# A Minibinder Against a Vitreoscilla Acyl-CoA N-Acyltransferase

The starting design is a 92-residue minibinder that meets its target, an acyl-CoA N-acyltransferase from Vitreoscilla, with two helices and the long, acidic loop between them. All structures and outcomes described here are model predictions, untested by experiment.

Target sequence: MSDLHYTHIQNPQQLPSHQQKIQDAWHLHNQLRPQFLTDAEKYVDYIALLLSERQQFLIVQNESGQIIGLALFNMHHNTYQGKILFLEDLVIDENLRGTGVGEQVLKQCEHIAKENGCSHLSLDSGVFRSRAHKFYFTHDYIADCFHFSKALA

Starting binder: GLREAFKRYLEDLFSDDDGDDVVAQDDDLGAGLSPAELAAYAYAQFQVLQKQRDILLEQAKTMTPEQKAEVIESLADEFDLAVAEFEELVSQ

Modelled complex:
Amino acid sequence: MSDLHYTHIQNPQQLPSHQQKIQDAWHLHNQLRPQFLTDAEKYVDYIALLLSERQQFLIVQNESGQIIGLALFNMHHNTYQGKILFLEDLVIDENLRGTGVGEQVLKQCEHIAKENGCSHLSLDSGVFRSRAHKFYFTHDYIADCFHFSKALA
Amino acid sequence: GLREAFKRYLEDLFSDDDGDDVVAQDDDLGAGLSPAELAAYAYAQFQVLQKQRDILLEQAKTMTPEQKAEVIESLADEFDLAVAEFEELVSQ
């Protein structure tokens, strides 16, 4: 198993030292969010906004320094599980499909959650994302809630 | 339609592929669905799978392709009933 290098950006103050690395991650993030993350030139500013809202960004590089994965998540308290890590995005380079990298990155996110006292790692996944669902089901996640949303005019 | 989208979902779920594939582009199966159709699909998928998902994943490890096809058709029949149930529920 190749060693993965993790860059964990936890707050806006850390952004300047990672600005180019964040920019370089756009194309991978765009694979997951092609309808929303459409403008590479605005990407770093959008990540800065997310960091200012207590989101955290994990960039994953292989031994060659290529960005091959990323995760976006936040930690917060709720009234039924206490402190949790909510995983907003997890994406691995499409060319590394089935190589074990996704599992390693998921385990790293779980490790970060445990180190920060989280009782759960939780996420939402769209109903048509069959391969993502298989991935989470086979890694002991359960689908126990409906997610409801409404577009507001 | 919705039945075919659900059958495709099950084919992926029961595939022999490694569960390590997290690059999730939404495929075209959901493209063009109205909000009402999406709601019916989500309801029916959850109703059919929630109670038996873990059992089905474990059983799929030992099913032949023919057995998988039979299970998929049976679950798609349940899915169609759940869609009808949802549509009746929301029409009240």

The binder's first helix lies against the target helix running from Ser130 to Phe137. Its loop sets Val22 against the target's Leu90, Ile92 and Phe135, while its second helix reaches from the target's Phe128 to Phe146. Each variant is built on, and compared with, the best design so far, called the incumbent.

## The acidic loop and flanking helices

The first variant has asparagine in place of Ser15, lysine for Asp21, leucine for Ala24 and alanine for Phe46. On the target, Ser15 hydrogen-bonds to Lys134, Asp21 forms salt bridges with Arg97 and Arg131, Ala24 grazes Leu32 and Arg129, and Phe46 rests on Asp144 and Phe146. The edits are predicted to destabilize the complex, and no reliable pose emerges. Reversing a charge beside arginines is a plausible cause, as is removing an aromatic ring.

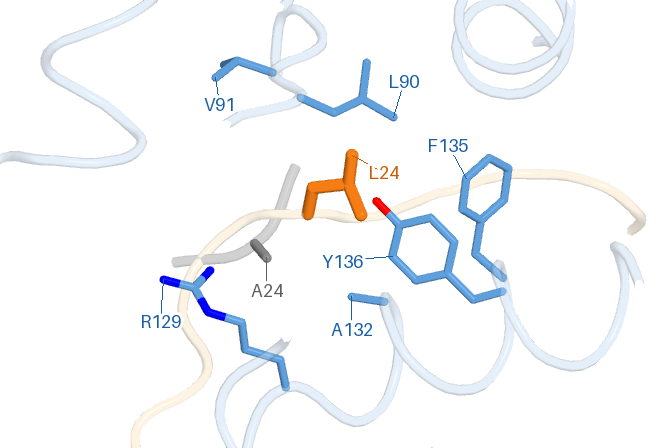
Leucine in place of Ala24 near the target's Leu90, Arg129 and Phe135, with the old side chain gray, the new one orange and target residues blue. The close-ups each come from a single predicted structure, whose polar contacts are dashed; the text goes by what most predictions agree on, which may be fewer bonds.

Next, aspartate replaces Gln45, which hydrogen-bonds to the target backbone at Val127, and isoleucine replaces Arg53, which lies on the target's Phe137 and bonds to the Ala143 backbone. The modelled interaction gets weaker, leaving the binder's placement uncertain. Neither new side chain can donate a hydrogen bond, which may matter here.

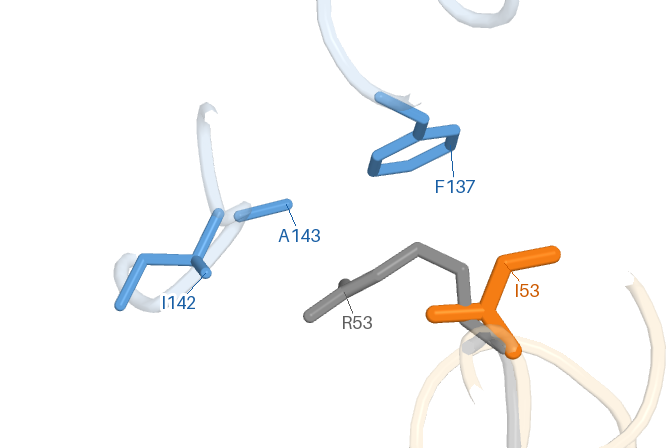
Isoleucine in place of Arg53, with the target's Phe137, Ile142 and Ala143.

Another variant puts arginine in place of Leu13, which sits against the target's Lys134 and Phe137, and glutamate in place of the salt-bridging Asp21. This is predicted to diminish binding, with no dependable pose. Arginine may be unwelcome beside lysine, and glutamate keeps the charge but alters its reach.

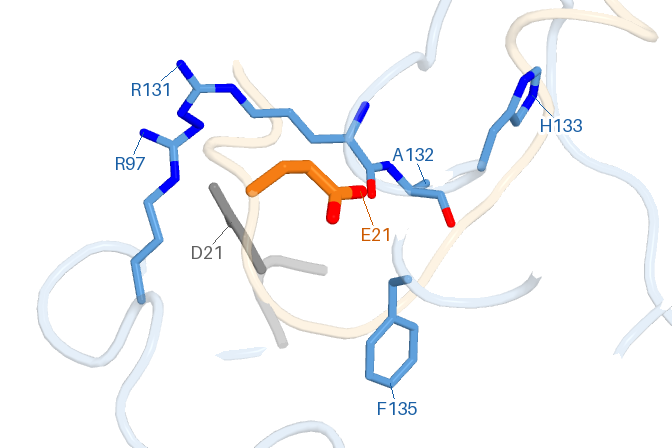
Glutamate in place of Asp21 near the target's Arg97 and Arg131, with the variant laid onto the earlier pose.

Glutamate then replaces Asp26, which only brushes the target's Arg129, and proline replaces Gln45, the partner of its Val127. The pair is predicted to destabilize the complex, and the pose is again unresolved. Proline, which disrupts helices, is the likelier culprit.

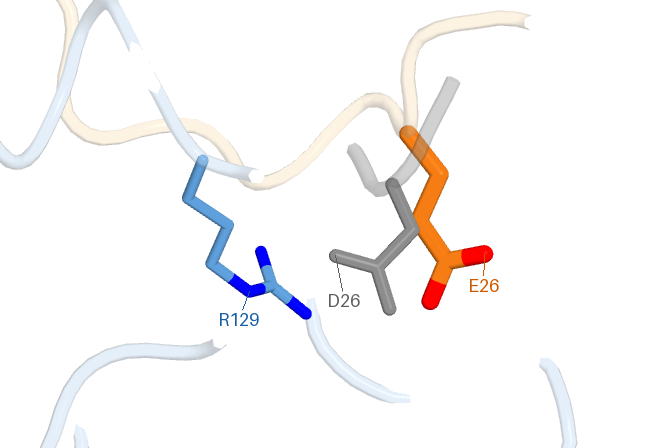
Glutamate in place of Asp26, with the target's Arg129.

## Around the target's Phe128 and Phe137

The starting design now receives asparagine in place of Asp12, serine for Ala24, and isoleucine for both Leu29 and Leu49. Asp12 hydrogen-bonds to the target's Ser130, Ala24 and Leu29 skim its Arg129 and Phe128 respectively, and Leu49 has no steady partner. The modelled interaction gets stronger, making this the incumbent. Asn12 keeps the hydrogen bond, Ser24 meets Leu32 and forms a backbone hydrogen bond with Arg129, and Ile29 and Ile49 settle onto Phe128 and Phe137. Better coverage of these aromatic rings may help, though no edit is isolated.

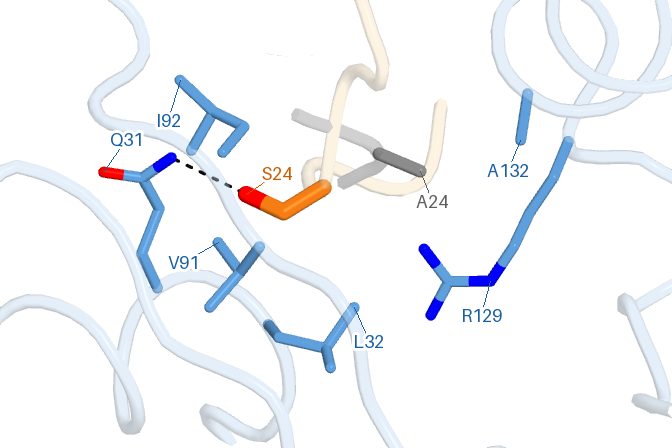
Serine in place of Ala24, with the target's Gln31, Leu32 and Arg129.

Lysine in place of Ala31 and alanine in place of Gln52 alter positions without lasting target contact. The variant is predicted to boost binding and becomes the incumbent. Neither new residue engages the target, so any effect is presumably indirect. Elsewhere, the binder's Leu56 gains contact with Lys134 and Phe137, while its Leu57 leaves Phe137 and Ser24 loses its bond to Arg129.

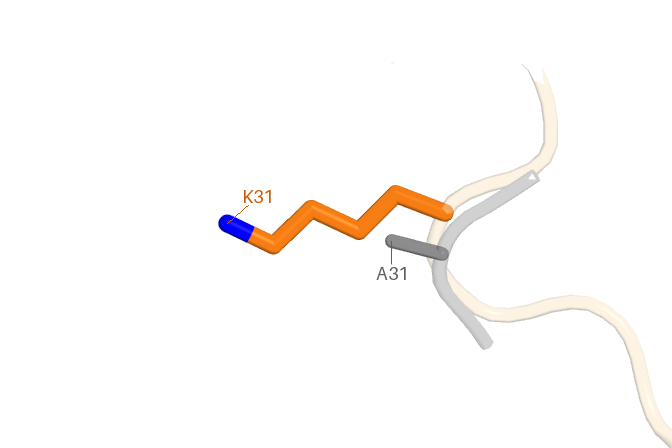
Lysine in place of Ala31, with no target residue close enough to draw.

The next variant has asparagine in place of Tyr9, phenylalanine for Leu13, alanine for Ser24 and glutamate for Ile29. On the target, Tyr9 touches Ser130 and hydrogen-bonds to His133, Leu13 covers His133, Lys134 and Phe137, Ser24 lies loosely by Gln31, and Ile29 contacts Phe128. The modelled interaction gets weaker. Phe13 and Glu29 keep their partners and Ala24 meets Gln31, but Asn9 holds only Ser130, to which Asn12 no longer bonds. Losing tyrosine's grip on His133 may contribute.

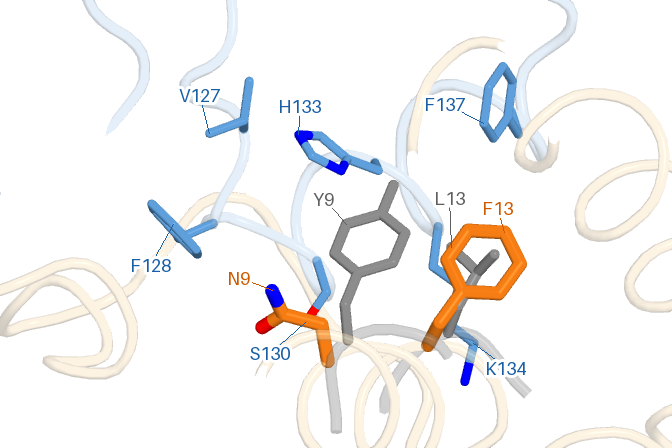
Phenylalanine in place of Leu13 and asparagine in place of Tyr9, with the target's Ser130, His133, Lys134 and Phe137.

Arginine replaces Gly19, marginally in contact with the target's Phe135, and phenylalanine replaces Leu57, which leans on its Thr138. These edits are predicted to diminish binding. Arg19 reaches Arg97 and Gly98 and Phe57 adds Phe137, but the binder's Leu13 loses His133 and its Arg53 loses Ile142. Charge repulsion or the bulkier ring could outweigh the new contacts.

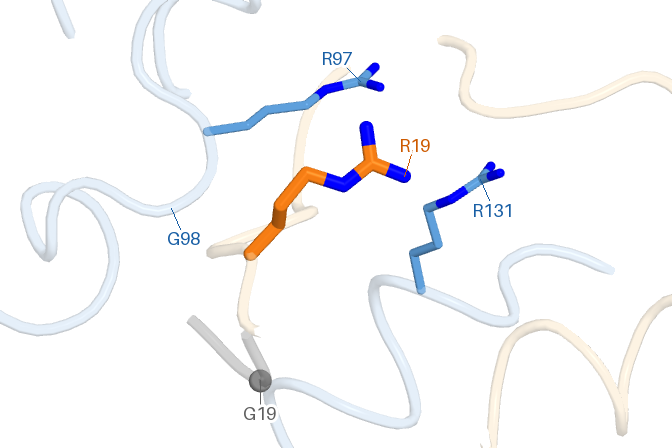
Arginine in place of Gly19 near the target's Arg97, Gly98 and Arg131, with the old binder laid onto the new pose.

## The rim of the interface

Methionine takes the place of both Ile29, on the target's Phe128, and Phe46, which spans its Asp144 to Phe146. Predicted binding is essentially unchanged, so the incumbent stays. Met29 only grazes Phe128, while Met46 retains Phe146, suggesting that a flexible hydrophobic chain can substitute for the ring.

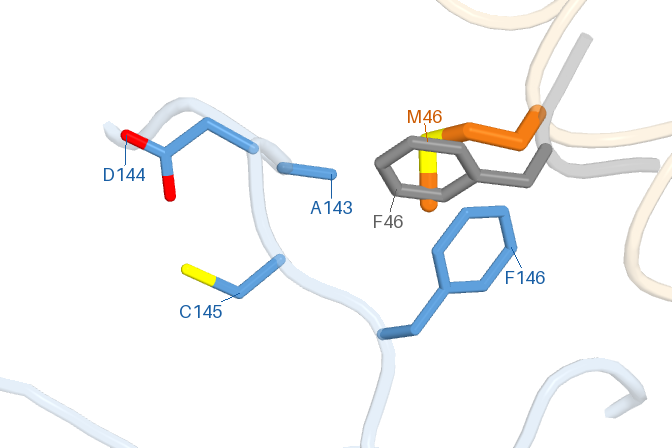
Methionine in place of Phe46, with the target's Asp144, Cys145 and Phe146.

A further variant has leucine in place of Gly19, arginine for Ser24, histidine for Gln25 and methionine for Leu38. The old loop residues make only glancing contacts, whereas Leu38 rests on the target's Phe128. The modelled interaction holds about steady, and the edits are dropped. On the target, Leu19 meets Arg97, His25 brushes Arg129 and Met38 keeps Phe128. Arg24 lies against Leu32 and Arg129, but repulsion from Arg33 and Arg129 may cancel any benefit.

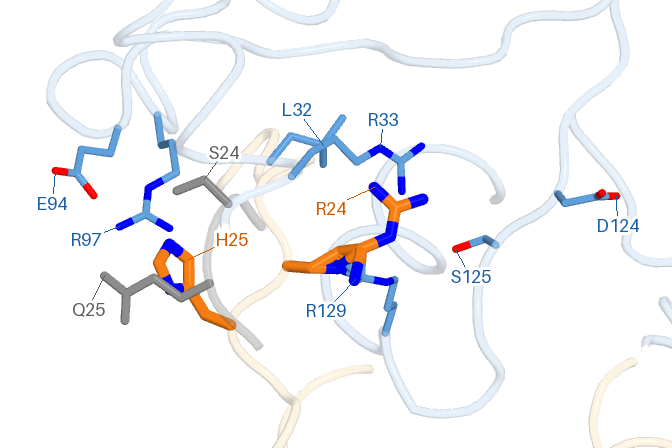
Arginine in place of Ser24 and histidine in place of Gln25 near the target's Leu32, Arg33 and Arg129, with the old binder laid onto the new pose.

In the second helix, glutamate replaces Ala36 and serine replaces Ala39, neither a regular contact. The variant is predicted to stabilize the complex and takes over as incumbent. The new residues also stay clear of the target, and the binder's Phe46 and Arg53 give up Cys145 and Ile142, so the contacts do not explain the gain.

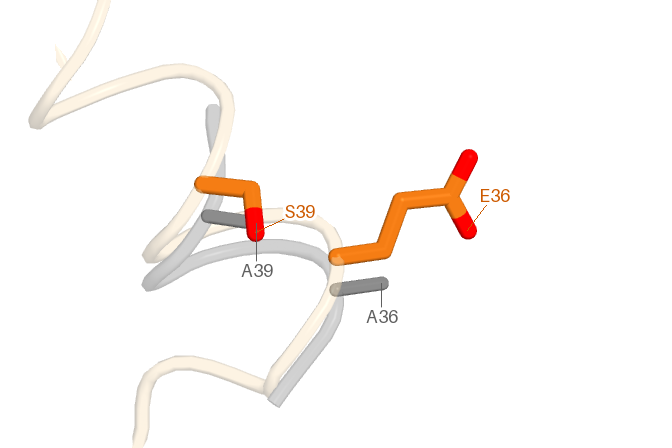
Glutamate in place of Ala36 and serine in place of Ala39, with no target residue near enough to draw.

## The glycine-containing target loop and neighbouring surfaces

Arginine in place of Leu13, which covers the target's His133, Lys134 and Phe137, now accompanies glutamate in place of Asp20, which hydrogen-bonds to the target backbone from Gly100 to Glu103. The modelled interaction gets far weaker, and no credible pose remains. A run of backbone amides can cradle a carboxylate at a precise distance, which glutamate may overshoot. Arg13 also appeared in an earlier weakened variant, however, so the blame cannot be assigned.

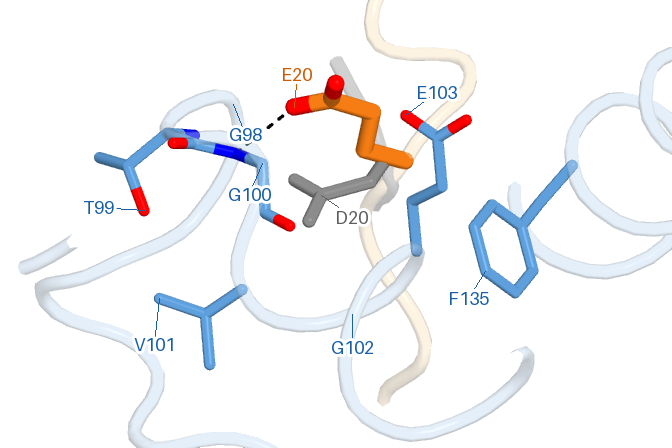
Glutamate in place of Asp20, with the target's Gly100, Val101, Gly102 and Glu103.

Next come glutamate for Leu38, on the target's Phe128, and alanine for Gln45, bonded to its Val127 backbone. Predicted binding stays about level, and the incumbent remains. Glu38 still lies on Phe128, probably through its methylene groups, while Ala45 loses contact. The Gln45 bond thus appears dispensable, although new contacts, including the binder's Asp26 with Ser130, may compensate.

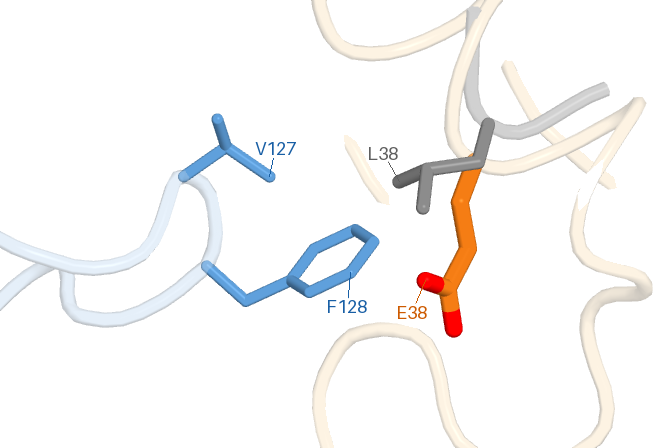
Glutamate in place of Leu38, with the target's Val127 and Phe128.

Leucine then replaces Val22, against the target's Leu90 and Phe135, and isoleucine replaces Leu57, against its Thr138. The complex is predicted to be about as stable as before, and neither edit is kept. Both retain their partners and Leu22 adds Tyr136, though the binder's Asp20 loses its bond to Glu103. Both sites seem to accept similar aliphatic shapes.

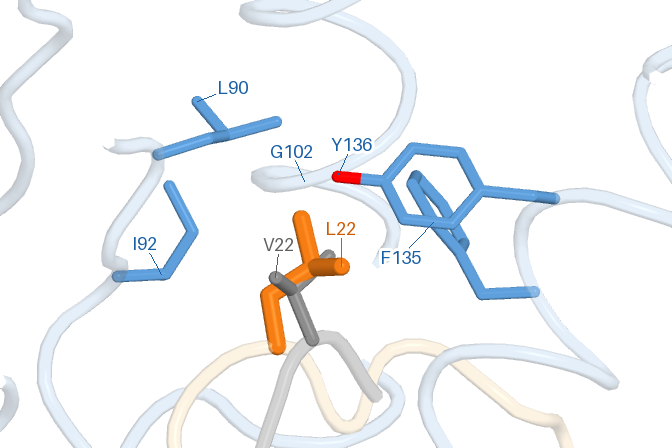
Leucine in place of Val22, with the target's Leu90, Phe135 and Tyr136.

## Beside the target's Arg97 and Arg131

Alanine in place of Leu13 is combined with arginine for Ser15, glutamate for Asp21 and histidine for Phe46. The old residues engage, respectively, the target's His133 to Phe137 surface, Lys134, Arg97 and Arg131, and Asp144 and Phe146. The combination is predicted to destabilize the complex. Ala13 reaches only Ser130, Arg15 brings positive charge near both arginines, Glu21 touches Arg131 without a salt bridge, and His46 keeps only Phe146. Lost packing and poorer charge pairing probably both count.

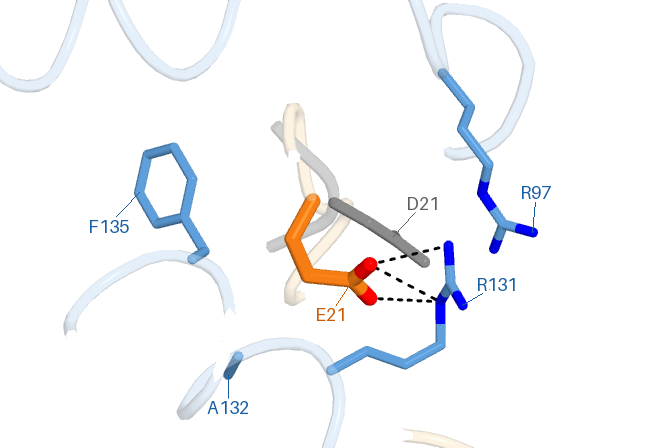
Glutamate in place of Asp21, with the target's Arg97 and Arg131.

Tryptophan replaces Ser24, now against the target's Gln31, and glutamate again replaces Leu38 on its Phe128. The variant is predicted to boost binding and becomes the incumbent. Trp24 lies against Arg97, Glu38 keeps Phe128, and the binder's Asp20 loses Phe135. A cation–π interaction between indole and arginine is an attractive explanation, since Glu38 brought no gain alongside Ala45, but tryptophan is never tried alone.

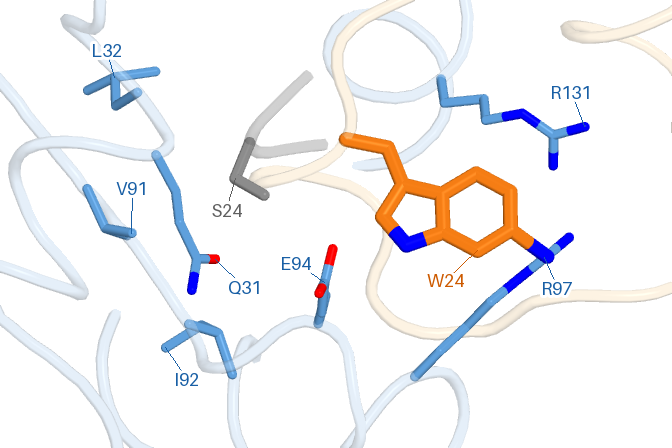
Tryptophan in place of Ser24, with the target's Gln31, Arg97 and Arg131.

## What the target asks of a binder

This last incumbent is the best design overall, with a confidently modelled interface and far stronger predicted binding than the start. It carries Asn12, Trp24, Ile29, Lys31, Glu36, Glu38, Ser39, Ile49 and Ala52.

Final binder: GLREAFKRYLENLFSDDDGDDVVWQDDDIGKGLSPEEESAYAYAQFQVIQKARDILLEQAKTMTPEQKAEVIESLADEFDLAVAEFEELVSQ

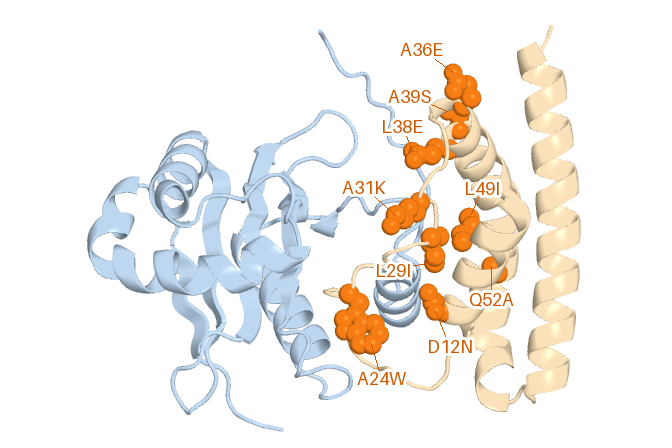
The final complex, with the target pale blue, the binder pale orange and side chains that differ from the start as orange spheres.

The predictions favor covering the target's hydrophobic patches. Binder positions 13 and 49 suit aliphatic side chains against Phe137, joined by Leu56 and Arg53. Position 22 takes valine or leucine against Leu90 and Phe135, and position 46 phenylalanine or methionine against Phe146. The target's Phe128 is covered by Ile29, Leu33, Tyr41 and a tolerant position 38, while the binder's Tyr9 and Asn12 supply hydrogen bonds to His133 and Ser130.

In the binder's loop, the predictions favor tryptophan at 24 beside the target's Arg97, and retained aspartates. Every variant altering Asp20 or Asp21 fares worse, although in the final pose it is Asp17 and Asp26 that pair with Arg131. The changes to avoid, all inferred from combined edits, are lengthening Asp20 or Asp21, adding positive charge near the target's Arg97 and Arg131, replacing Leu13, and putting proline in the second helix.